Researcher: A tryptophan on a loop stands out at this site on a DUF2251 domain-containing protein from Alphaproteobacteria.

The target sequence is: MIGETVRFTASDGKCAIVIEDDGRVGYAYLLDSRGEICGDVWLYNRCPAPDVPEWHDPSGAPFANPLAYVQCCTEFRFPNSSADIDIDWACEDGACLARIFMKKKLVAVLKNGAKPGWALLAKKDGPLAKSLK

The starting minibinder, 93 residues long, is: SVSLEELREEVEEFKKEVFEVLKKIFEKADDMSPEEEWELIEEVLHVIRKLKALKLRVKFADEEDARKIREILDEAKEEIREELEEIKEKVEQ

In silico complex, binder last:
């Protein structure tokens, strides 16, 4: 996954998930049928979590989530390639929803109109991800 | 696919949004309230999301469309760079 951008298209072609891992952070984007981003979520830091939020400097994007927003999960394992990633598609209230699994563990949920979505590794709701729980 | 005319309009709107965010960052008061700070964060993230969408269009477009989109983005980047330098000069006065 490091240095990769991978696209997963729903079978009906109406939505897609793009996962981008630049070796520092992982992000997912939900695309509608026009290719517009209709949802996004921070997935994980590969870098050490910063003590200070990065989002006050736009040039630092994509941002790592700071330590206060990150939790440990002993069951989480970083993906090595797109083969470790599975997308479970659903429809909720007429809106596209995607559940992202990495090595068979639920890592994130994205929904059309939710910016940000929900992430396993988010300790609490923040601007980059909401907590799954 | 999106028409080049629509894309140029989107990029022009994006440039204006970038200029507004940059001005707020350079001119922000040290005593911003928590609500004002949160609003600025949301504006920053909005700009970042629009930039990402444009970059993804380039990444997944065919070569001809990718070239056209990149040209439009390169023009916008230069205009943003020039405006940033002008803002920096005024702040230093």
């Amino acid at each position: 996954m490091i240095g990769e951008t991978v696209r997963f298209t729903a079978s009906d072609g109406k939505c897609a998930i793009v996962i981008e891992d630049d070796g520092r952070v992982g992000y997912a984007y939900l695309l509608d049928s026009r290719g517009e981003i209709c949802g996004d979520v921070w997935l994980y830091n590969r870098c050490p979590a910063p003590d200070v939020p990065e989002w006050h400097d736009p040039s630092g994007a994509p941002f790592a989530n700071p330590l206060a927003y990150v939790q440990c999960c002993t069951e989480f394992r970083f993906p090595n390639s797109s083969a470790d990633i599975d997308i479970d598609w659903a429809c909720e209230d007429g809106a596209c929803l995607a559940r992202i699994f990495m090595k068979k563990k639920l890592v994130a949920v994205l929904k059309n109109g939710a910016k940000p979505g929900w992430a396993l590794l988010a300790k609490k709701d923040g601007p980059l991800a909401k907590s799954l729980k | 696919s999106v028409s080049l005319e629509e894309l140029r309009e989107e990029v022009e709107e994006f440039k204006k949004e970038v200029f507004e965010v940059l001005k707020k960052i350079f001119e922000k008061a040290d005593d911003m309230s928590p609500e004002e700070e949160w609003e600025l964060i949301e504006e920053v993230l909005h700009v970042i999301r629009k930039l990402k969408a444009l970059k993804l269009r380039v990444k997944f477009a065919d070569e001809e469309d990718a070239r056209k989109i990149r040209e439009i983005l390169d023009e916008a980047k230069e205009e943003i760079r020039e405006e940033l330098e002008e803002i920096k000069e005024k702040v230093e006065q």

How do they meet?

Modeller: All the structures and outcomes here are computed from predicted interfaces, not measured. The binder mainly uses helix 2. Its Ile41, Val44, Leu45 and Ile48 cover a nonpolar target patch formed by that tryptophan, Trp55, with Pro58, Phe63 and Pro127. Further along, binder Arg49, Lys52 and Arg57 form salt bridges with target Asp40, Glu20 and Glu36, respectively.

Researcher: What does p.Trp38Phe do in the binder's helix 2?

Modeller: It is predicted to be harmless but brings no gain, so Trp38 stays. The tryptophan rests against target Pro127, while the smaller phenylalanine finds no lasting partner, suggesting that this contact is dispensable here.

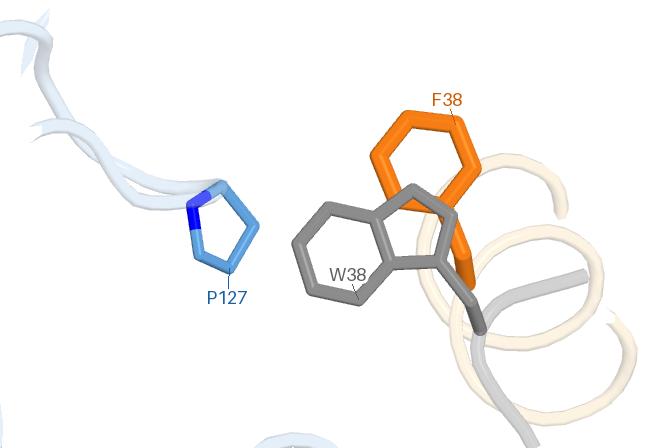
The change p.Trp38Phe beside target Pro127, with the old side chain gray, the new one orange and the target blue. In every panel, a dashed line is a polar contact in that particular model; only those that persist from model to model count as bonds in the text.

Researcher: What about p.Lys23Glu in helix 1, with p.Glu42Met and p.His46Asp in helix 2?

Modeller: That design scores above the start and becomes the running best. None of the old side chains steadily touches the target. Now Met42 lies against target Pro127, a good match for a nonpolar side chain, and Asp46 grazes target Lys115, while Glu23 stays clear. Binder Leu45 also reaches target Leu128. This design alone cannot apportion the credit.

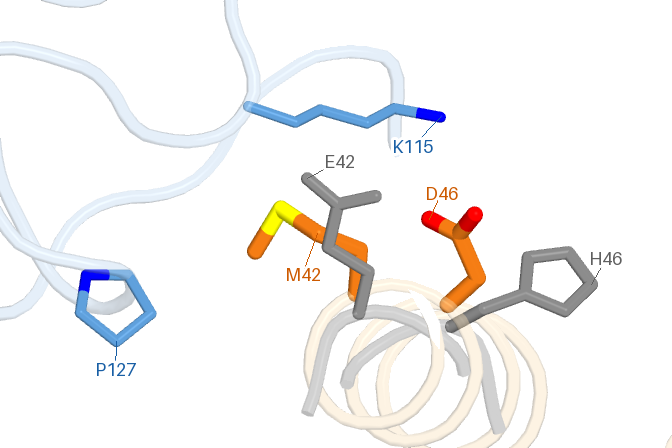
The changes p.Glu42Met and p.His46Asp, with target Lys115 and Pro127.

Researcher: And p.Glu37Asp, p.Ile48Tyr and p.Phe60Leu, along helix 2?

Modeller: Computed binding goes down. The shorter Asp37 loses target His56. Tyr48 keeps target Ala61 but trades Phe63 for Pro62. Leu60 only brushes target Arg7, whereas phenylalanine spans Thr5, Arg7 and Val18 on the target's strands. Any of these losses could outweigh the new contacts that binder Met32 and Pro34 make with target Trp55.

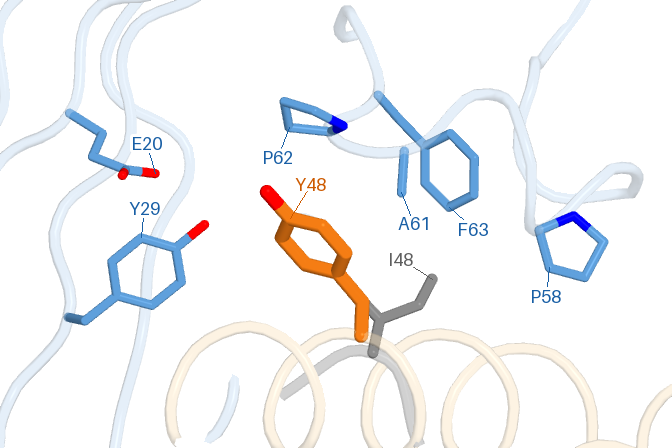
The change p.Ile48Tyr, with target residues including Ala61, Pro62 and Phe63.

Researcher: How does p.Glu37Lys with p.Lys52Gly fare?

Modeller: It comes out behind the running best in the prediction. Lys37 gives up target His56, and Gly52 has no side chain to pair with target Glu20 or lie along Tyr29. Glycine also tends to destabilize helices, making it a plausible cause, though the changes are not separated.

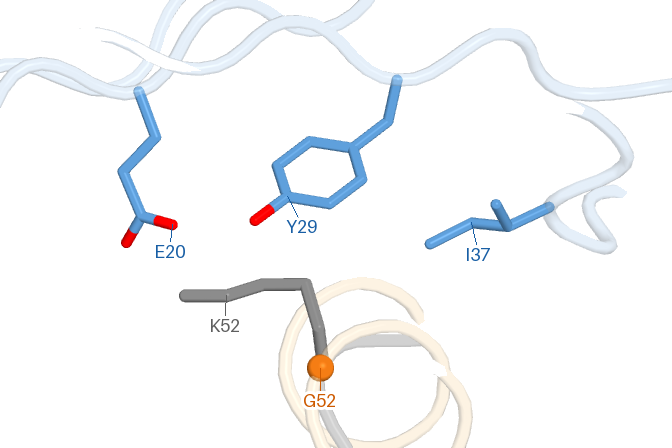
The change p.Lys52Gly, with target Glu20, Tyr29 and Ile37.

Researcher: What happens with p.Met42Ala alone?

Modeller: Predicted affinity is lower, so Met42 stays. Alanine's methyl group falls short of target Pro127, which methionine reaches. That supports the idea that Met42 contributes to the earlier gain.

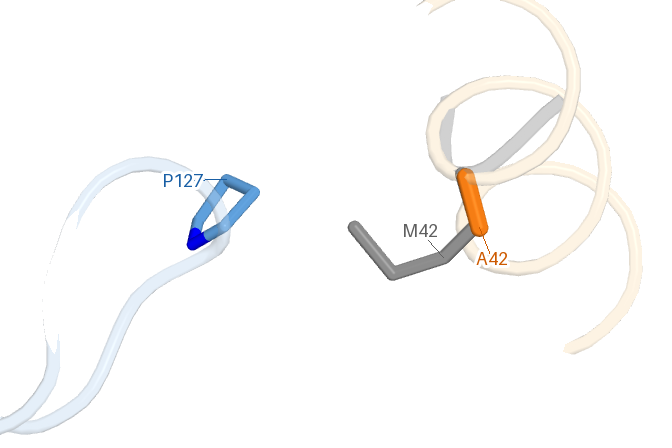
The change p.Met42Ala beside target Pro127.

Researcher: Suppose p.Trp38Leu is paired with p.Leu45Met.

Modeller: The pair scores below the running best. Both positions lose target Pro127, although Met45 still meets target Phe63 and Leu128. Since phenylalanine at binder position 38 loses the proline harmlessly, suspicion falls on Met45, but Leu38 may carry its own cost.

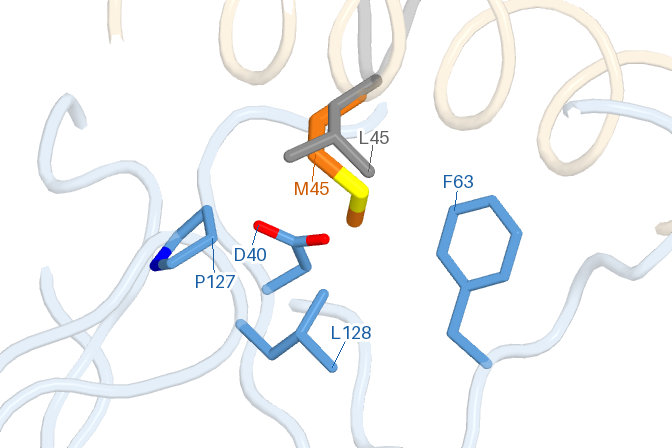
The change p.Leu45Met, with target Asp40, Phe63, Pro127 and Leu128.

Researcher: What of p.Glu10Lys in helix 1, together with p.Leu45Phe?

Modeller: The combination is predicted to be harmful. Lys10 turns a repulsion with target Glu36 into a salt bridge, but sits near the target's positive Arg34. Phe45 keeps leucine's partners and adds target Trp55, while binder Glu37 loses target His56 and binder Ile41 loses target Pro127. The larger ring may displace its neighbours.

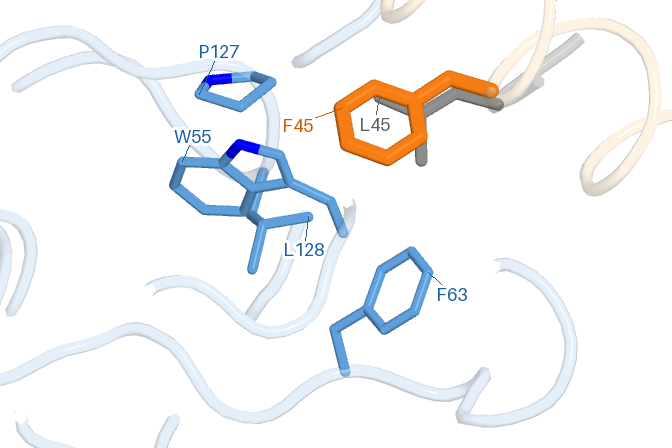
The change p.Leu45Phe, with target Trp55, Phe63, Pro127 and Leu128.

Researcher: How about p.Ile48Val, p.Val58Ile and p.Phe60Leu?

Modeller: Computed binding goes down. Val48 still meets target Ala61 and Phe63, and binder position 58 has no steady partner either way. Leu60 keeps target Arg7 but loses Thr5 and Val18. A broad ring may cover those strands better, though this change again has companions.

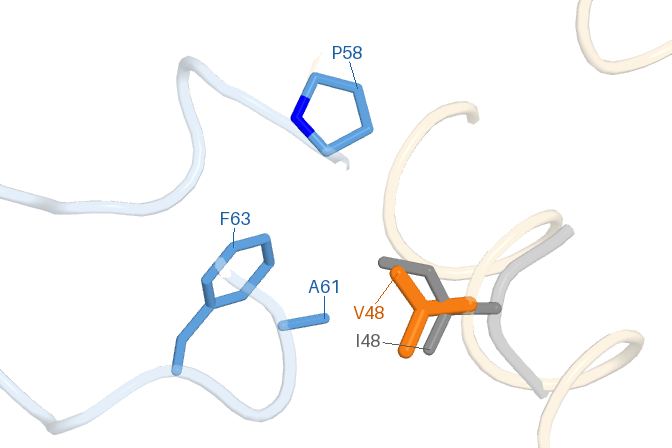
The change p.Ile48Val, with target Pro58, Ala61 and Phe63.

Researcher: What does p.Phe26Gln do in helix 1?

Modeller: It comes out ahead in the prediction and is carried forward. Phe26 has no stable contact with the target, whereas Gln26 settles against target Pro58. Binder Leu22 joins it there, and binder Glu23 hydrogen-bonds to target Ser59, despite nearing the target's negative Asp57. The slimmer, polar side chain may let helix 1 sit more snugly.

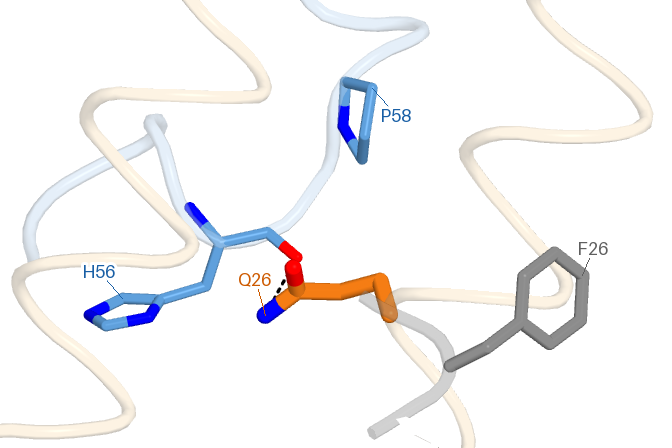
The change p.Phe26Gln near target His56 and Pro58, with the old binder overlaid on the new pose.

Researcher: And p.Arg57Lys, in helix 2?

Modeller: This design scores below the new running best. Lysine preserves the salt bridge to target Glu36, but loses arginine's hydrogen bond to the backbone of target Arg34 and its contact with Gly35. Arginine's broader charged tip can serve several partners at once. The binder's Leu22 and Glu23 also lose contacts, so the cost may not be purely local.

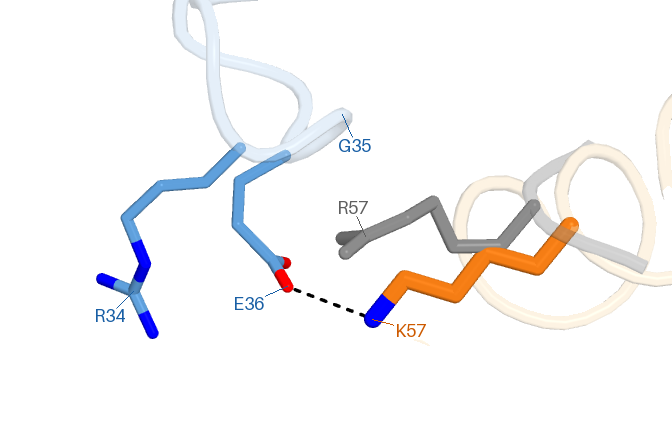
The change p.Arg57Lys, with target Arg34, Gly35 and Glu36.

Researcher: What follows from p.Phe19Glu, p.Leu45Ile and p.Lys52Arg?

Modeller: Predicted affinity is lower. In helix 1, Glu19 touches target Pro58 and Ser59 as phenylalanine does, but places a charge by the nonpolar proline. Ile45 adds target Trp55. Arg52 keeps the bridge to target Glu20 and hydrogen-bonds to Tyr29, yet leaves target Ile37. Hydrogen bonds to target His56 and Ser59 also vanish, and no single change can be blamed.

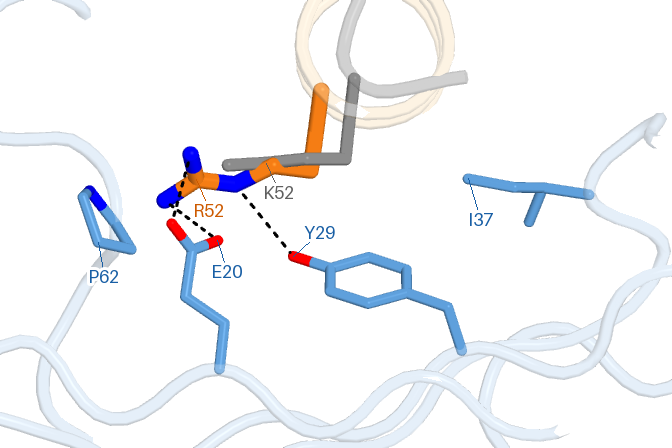
The change p.Lys52Arg, with target Glu20, Tyr29, Ile37 and Pro62.

Researcher: How does p.Ile41Phe do in helix 2?

Modeller: It scores far below the running best. Isoleucine touches target Trp55, and phenylalanine adds target Phe63 and Pro127. Meanwhile binder Leu22 and Glu23 let go of target Pro58 and Ser59. The ring may be too bulky here, gaining local contact at the expense of helix 1.

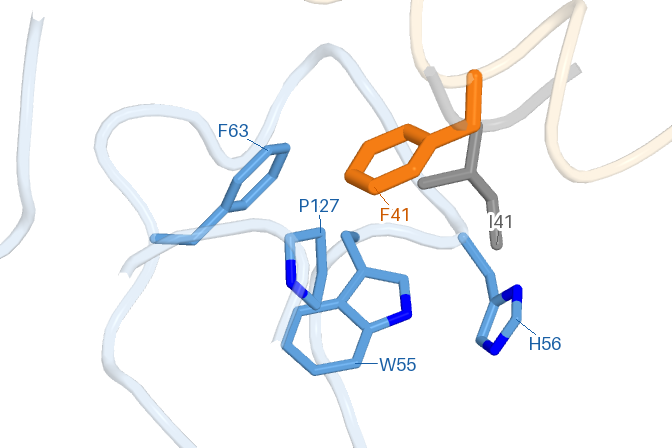
The change p.Ile41Phe, with target Trp55, His56, Phe63 and Pro127.

Researcher: And p.Leu22Phe in helix 1?

Modeller: That change is predicted to be harmful. Leucine rests on target Pro58, but phenylalanine finds no regular partner. Binder Gln26 also leaves the proline, and binder Glu23 loses its hydrogen bond to target Ser59. Leucine's size and shape seem to suit this cluster better.

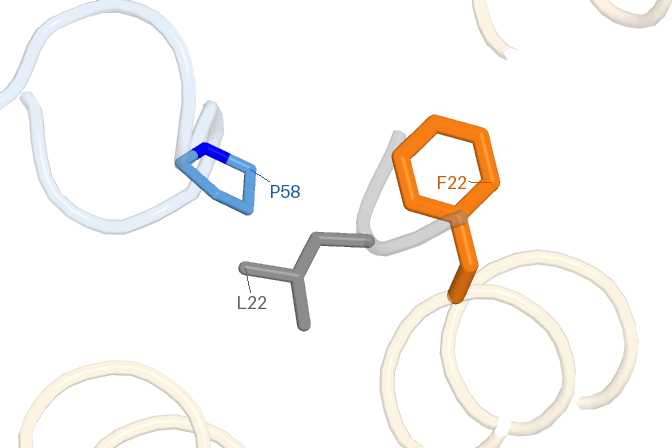
The change p.Leu22Phe, with target Pro58.

Researcher: What about p.Val44Asn with p.Leu45Phe?

Modeller: Computed binding goes down sharply. Asn44 still touches target Pro58, but sets a polar amide against its hydrocarbon ring and suits a helix poorly. Phe45 again adds target Trp55, while binder Leu22 and Glu23 lose contacts. Polarity, crowding or both could be responsible.

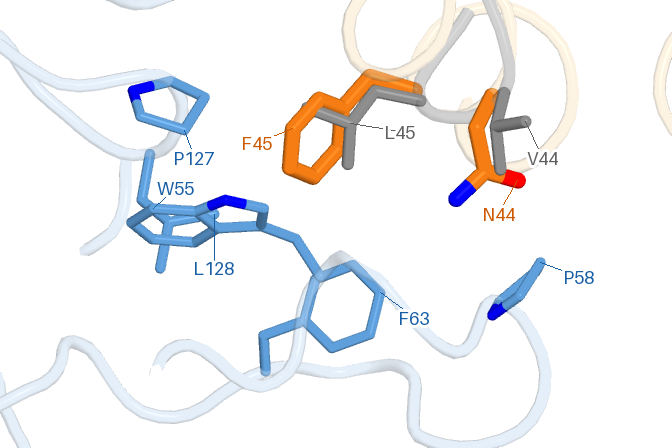
The changes p.Val44Asn and p.Leu45Phe, with target residues including Trp55, Pro58 and Phe63.

Researcher: How does p.Phe19His with p.Arg57Lys fare?

Modeller: Predicted affinity is higher, and both changes enter the running best. His19 keeps phenylalanine's partners, target Pro58 and Ser59. Lys57 holds target Glu36 and Gly35 without arginine's backbone hydrogen bond, and binder Glu23 gains target Pro58. Since p.Arg57Lys alone scores below the same parent, histidine appears to supply the benefit, at least in this pairing. A smaller, more polar ring may suit that spot, though its unchanged partners do not explain why.

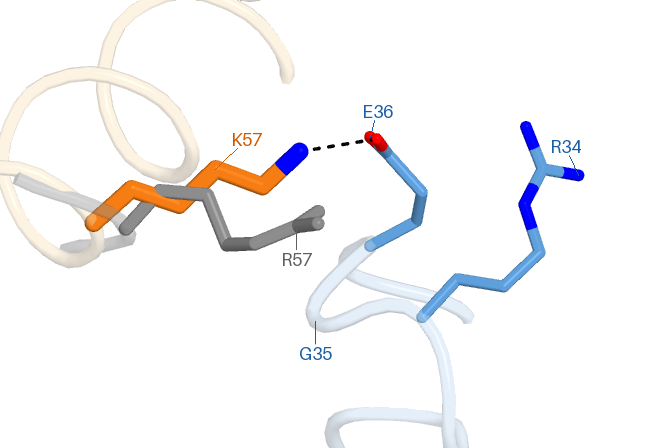
The change p.Arg57Lys beside target Arg34, Gly35 and Glu36.

Researcher: What do p.His19Leu and p.Gln26Ser do together?

Modeller: They come out far behind in the prediction. In the running best, Gln26 hydrogen-bonds to the backbone of target Trp55 and lies against target His56 and Pro58. Serine, apparently too short, does none of this. Leu19 loses target Pro58 and Ser59, and the binder's Leu22 and Glu23 leave the proline too, so helix 1 seems largely to disengage.

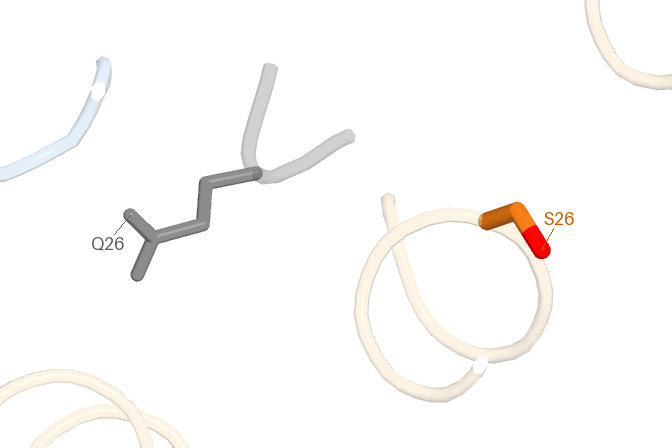
The change p.Gln26Ser, with the old binder overlaid on the new pose and no target residue near enough to draw.

Researcher: And p.Ala53Ser, in helix 2?

Modeller: Predicted affinity is much lower. Serine keeps alanine's contact with target Ile37 and adds a hydrogen bond to its backbone, yet the distant binder residues His19 and Leu22 lose target Pro58. Accommodating the hydroxyl might tilt the binder, but the local contacts do not explain so large a drop.

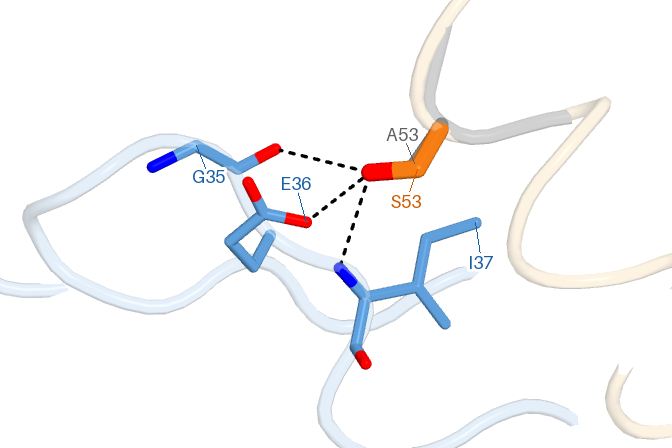
The change p.Ala53Ser, with target Gly35, Glu36 and Ile37.

Researcher: Which design is best overall?

Modeller: The one carrying p.Phe19His, p.Lys23Glu, p.Phe26Gln, p.Glu42Met, p.His46Asp and p.Arg57Lys. It scores far above the start, and its interface is predicted with confidence.

Its sequence is: SVSLEELREEVEEFKKEVHEVLEKIQEKADDMSPEEEWELIMEVLDVIRKLKALKLKVKFADEEDARKIREILDEAKEEIREELEEIKEKVEQ

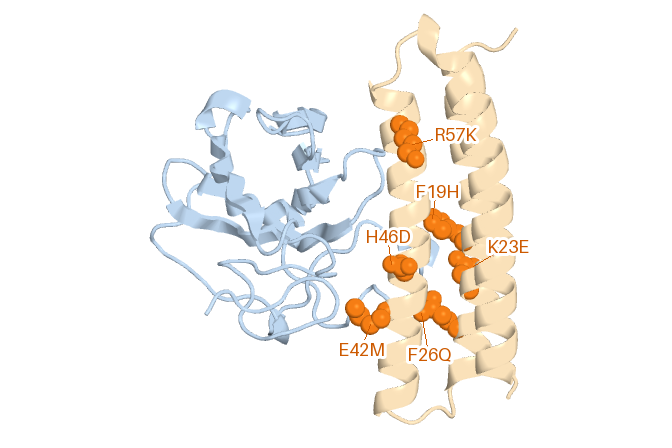
The whole final complex, with the target pale blue, the binder pale orange and side chains that differ from the start as orange spheres.

Researcher: What does this target want from a binder?

Modeller: The predictions favor fitted nonpolar side chains on helix 2: Ile41 against target Trp55, a long Met42 against target Pro127, and Leu45 and Ile48 against target Phe63. On helix 1, they favor His19, Leu22, Glu23 and Gln26 gathered around target Pro58, with the glutamine reaching the target's backbone.

The favored design also matches charges, with binder Arg49 facing target Asp40, binder Lys52 and Lys55 facing Glu20, binder Lys57 facing Glu36, and binder Asp46 facing Lys115. It keeps a small Ala53 at target Ile37 and an aromatic Phe60 across the target's strands.

The predictions argue against phenylalanine at binder positions 22 and 41, alanine at 42 and serine at 53. Replacing the binder's Val44, Leu45, Ile48, Lys52 or Phe60 also looks unfavorable, though only from combined changes. Above all, they favor keeping both helices seated over adding a contact that comes with the loss of helix 1's hold on target Pro58.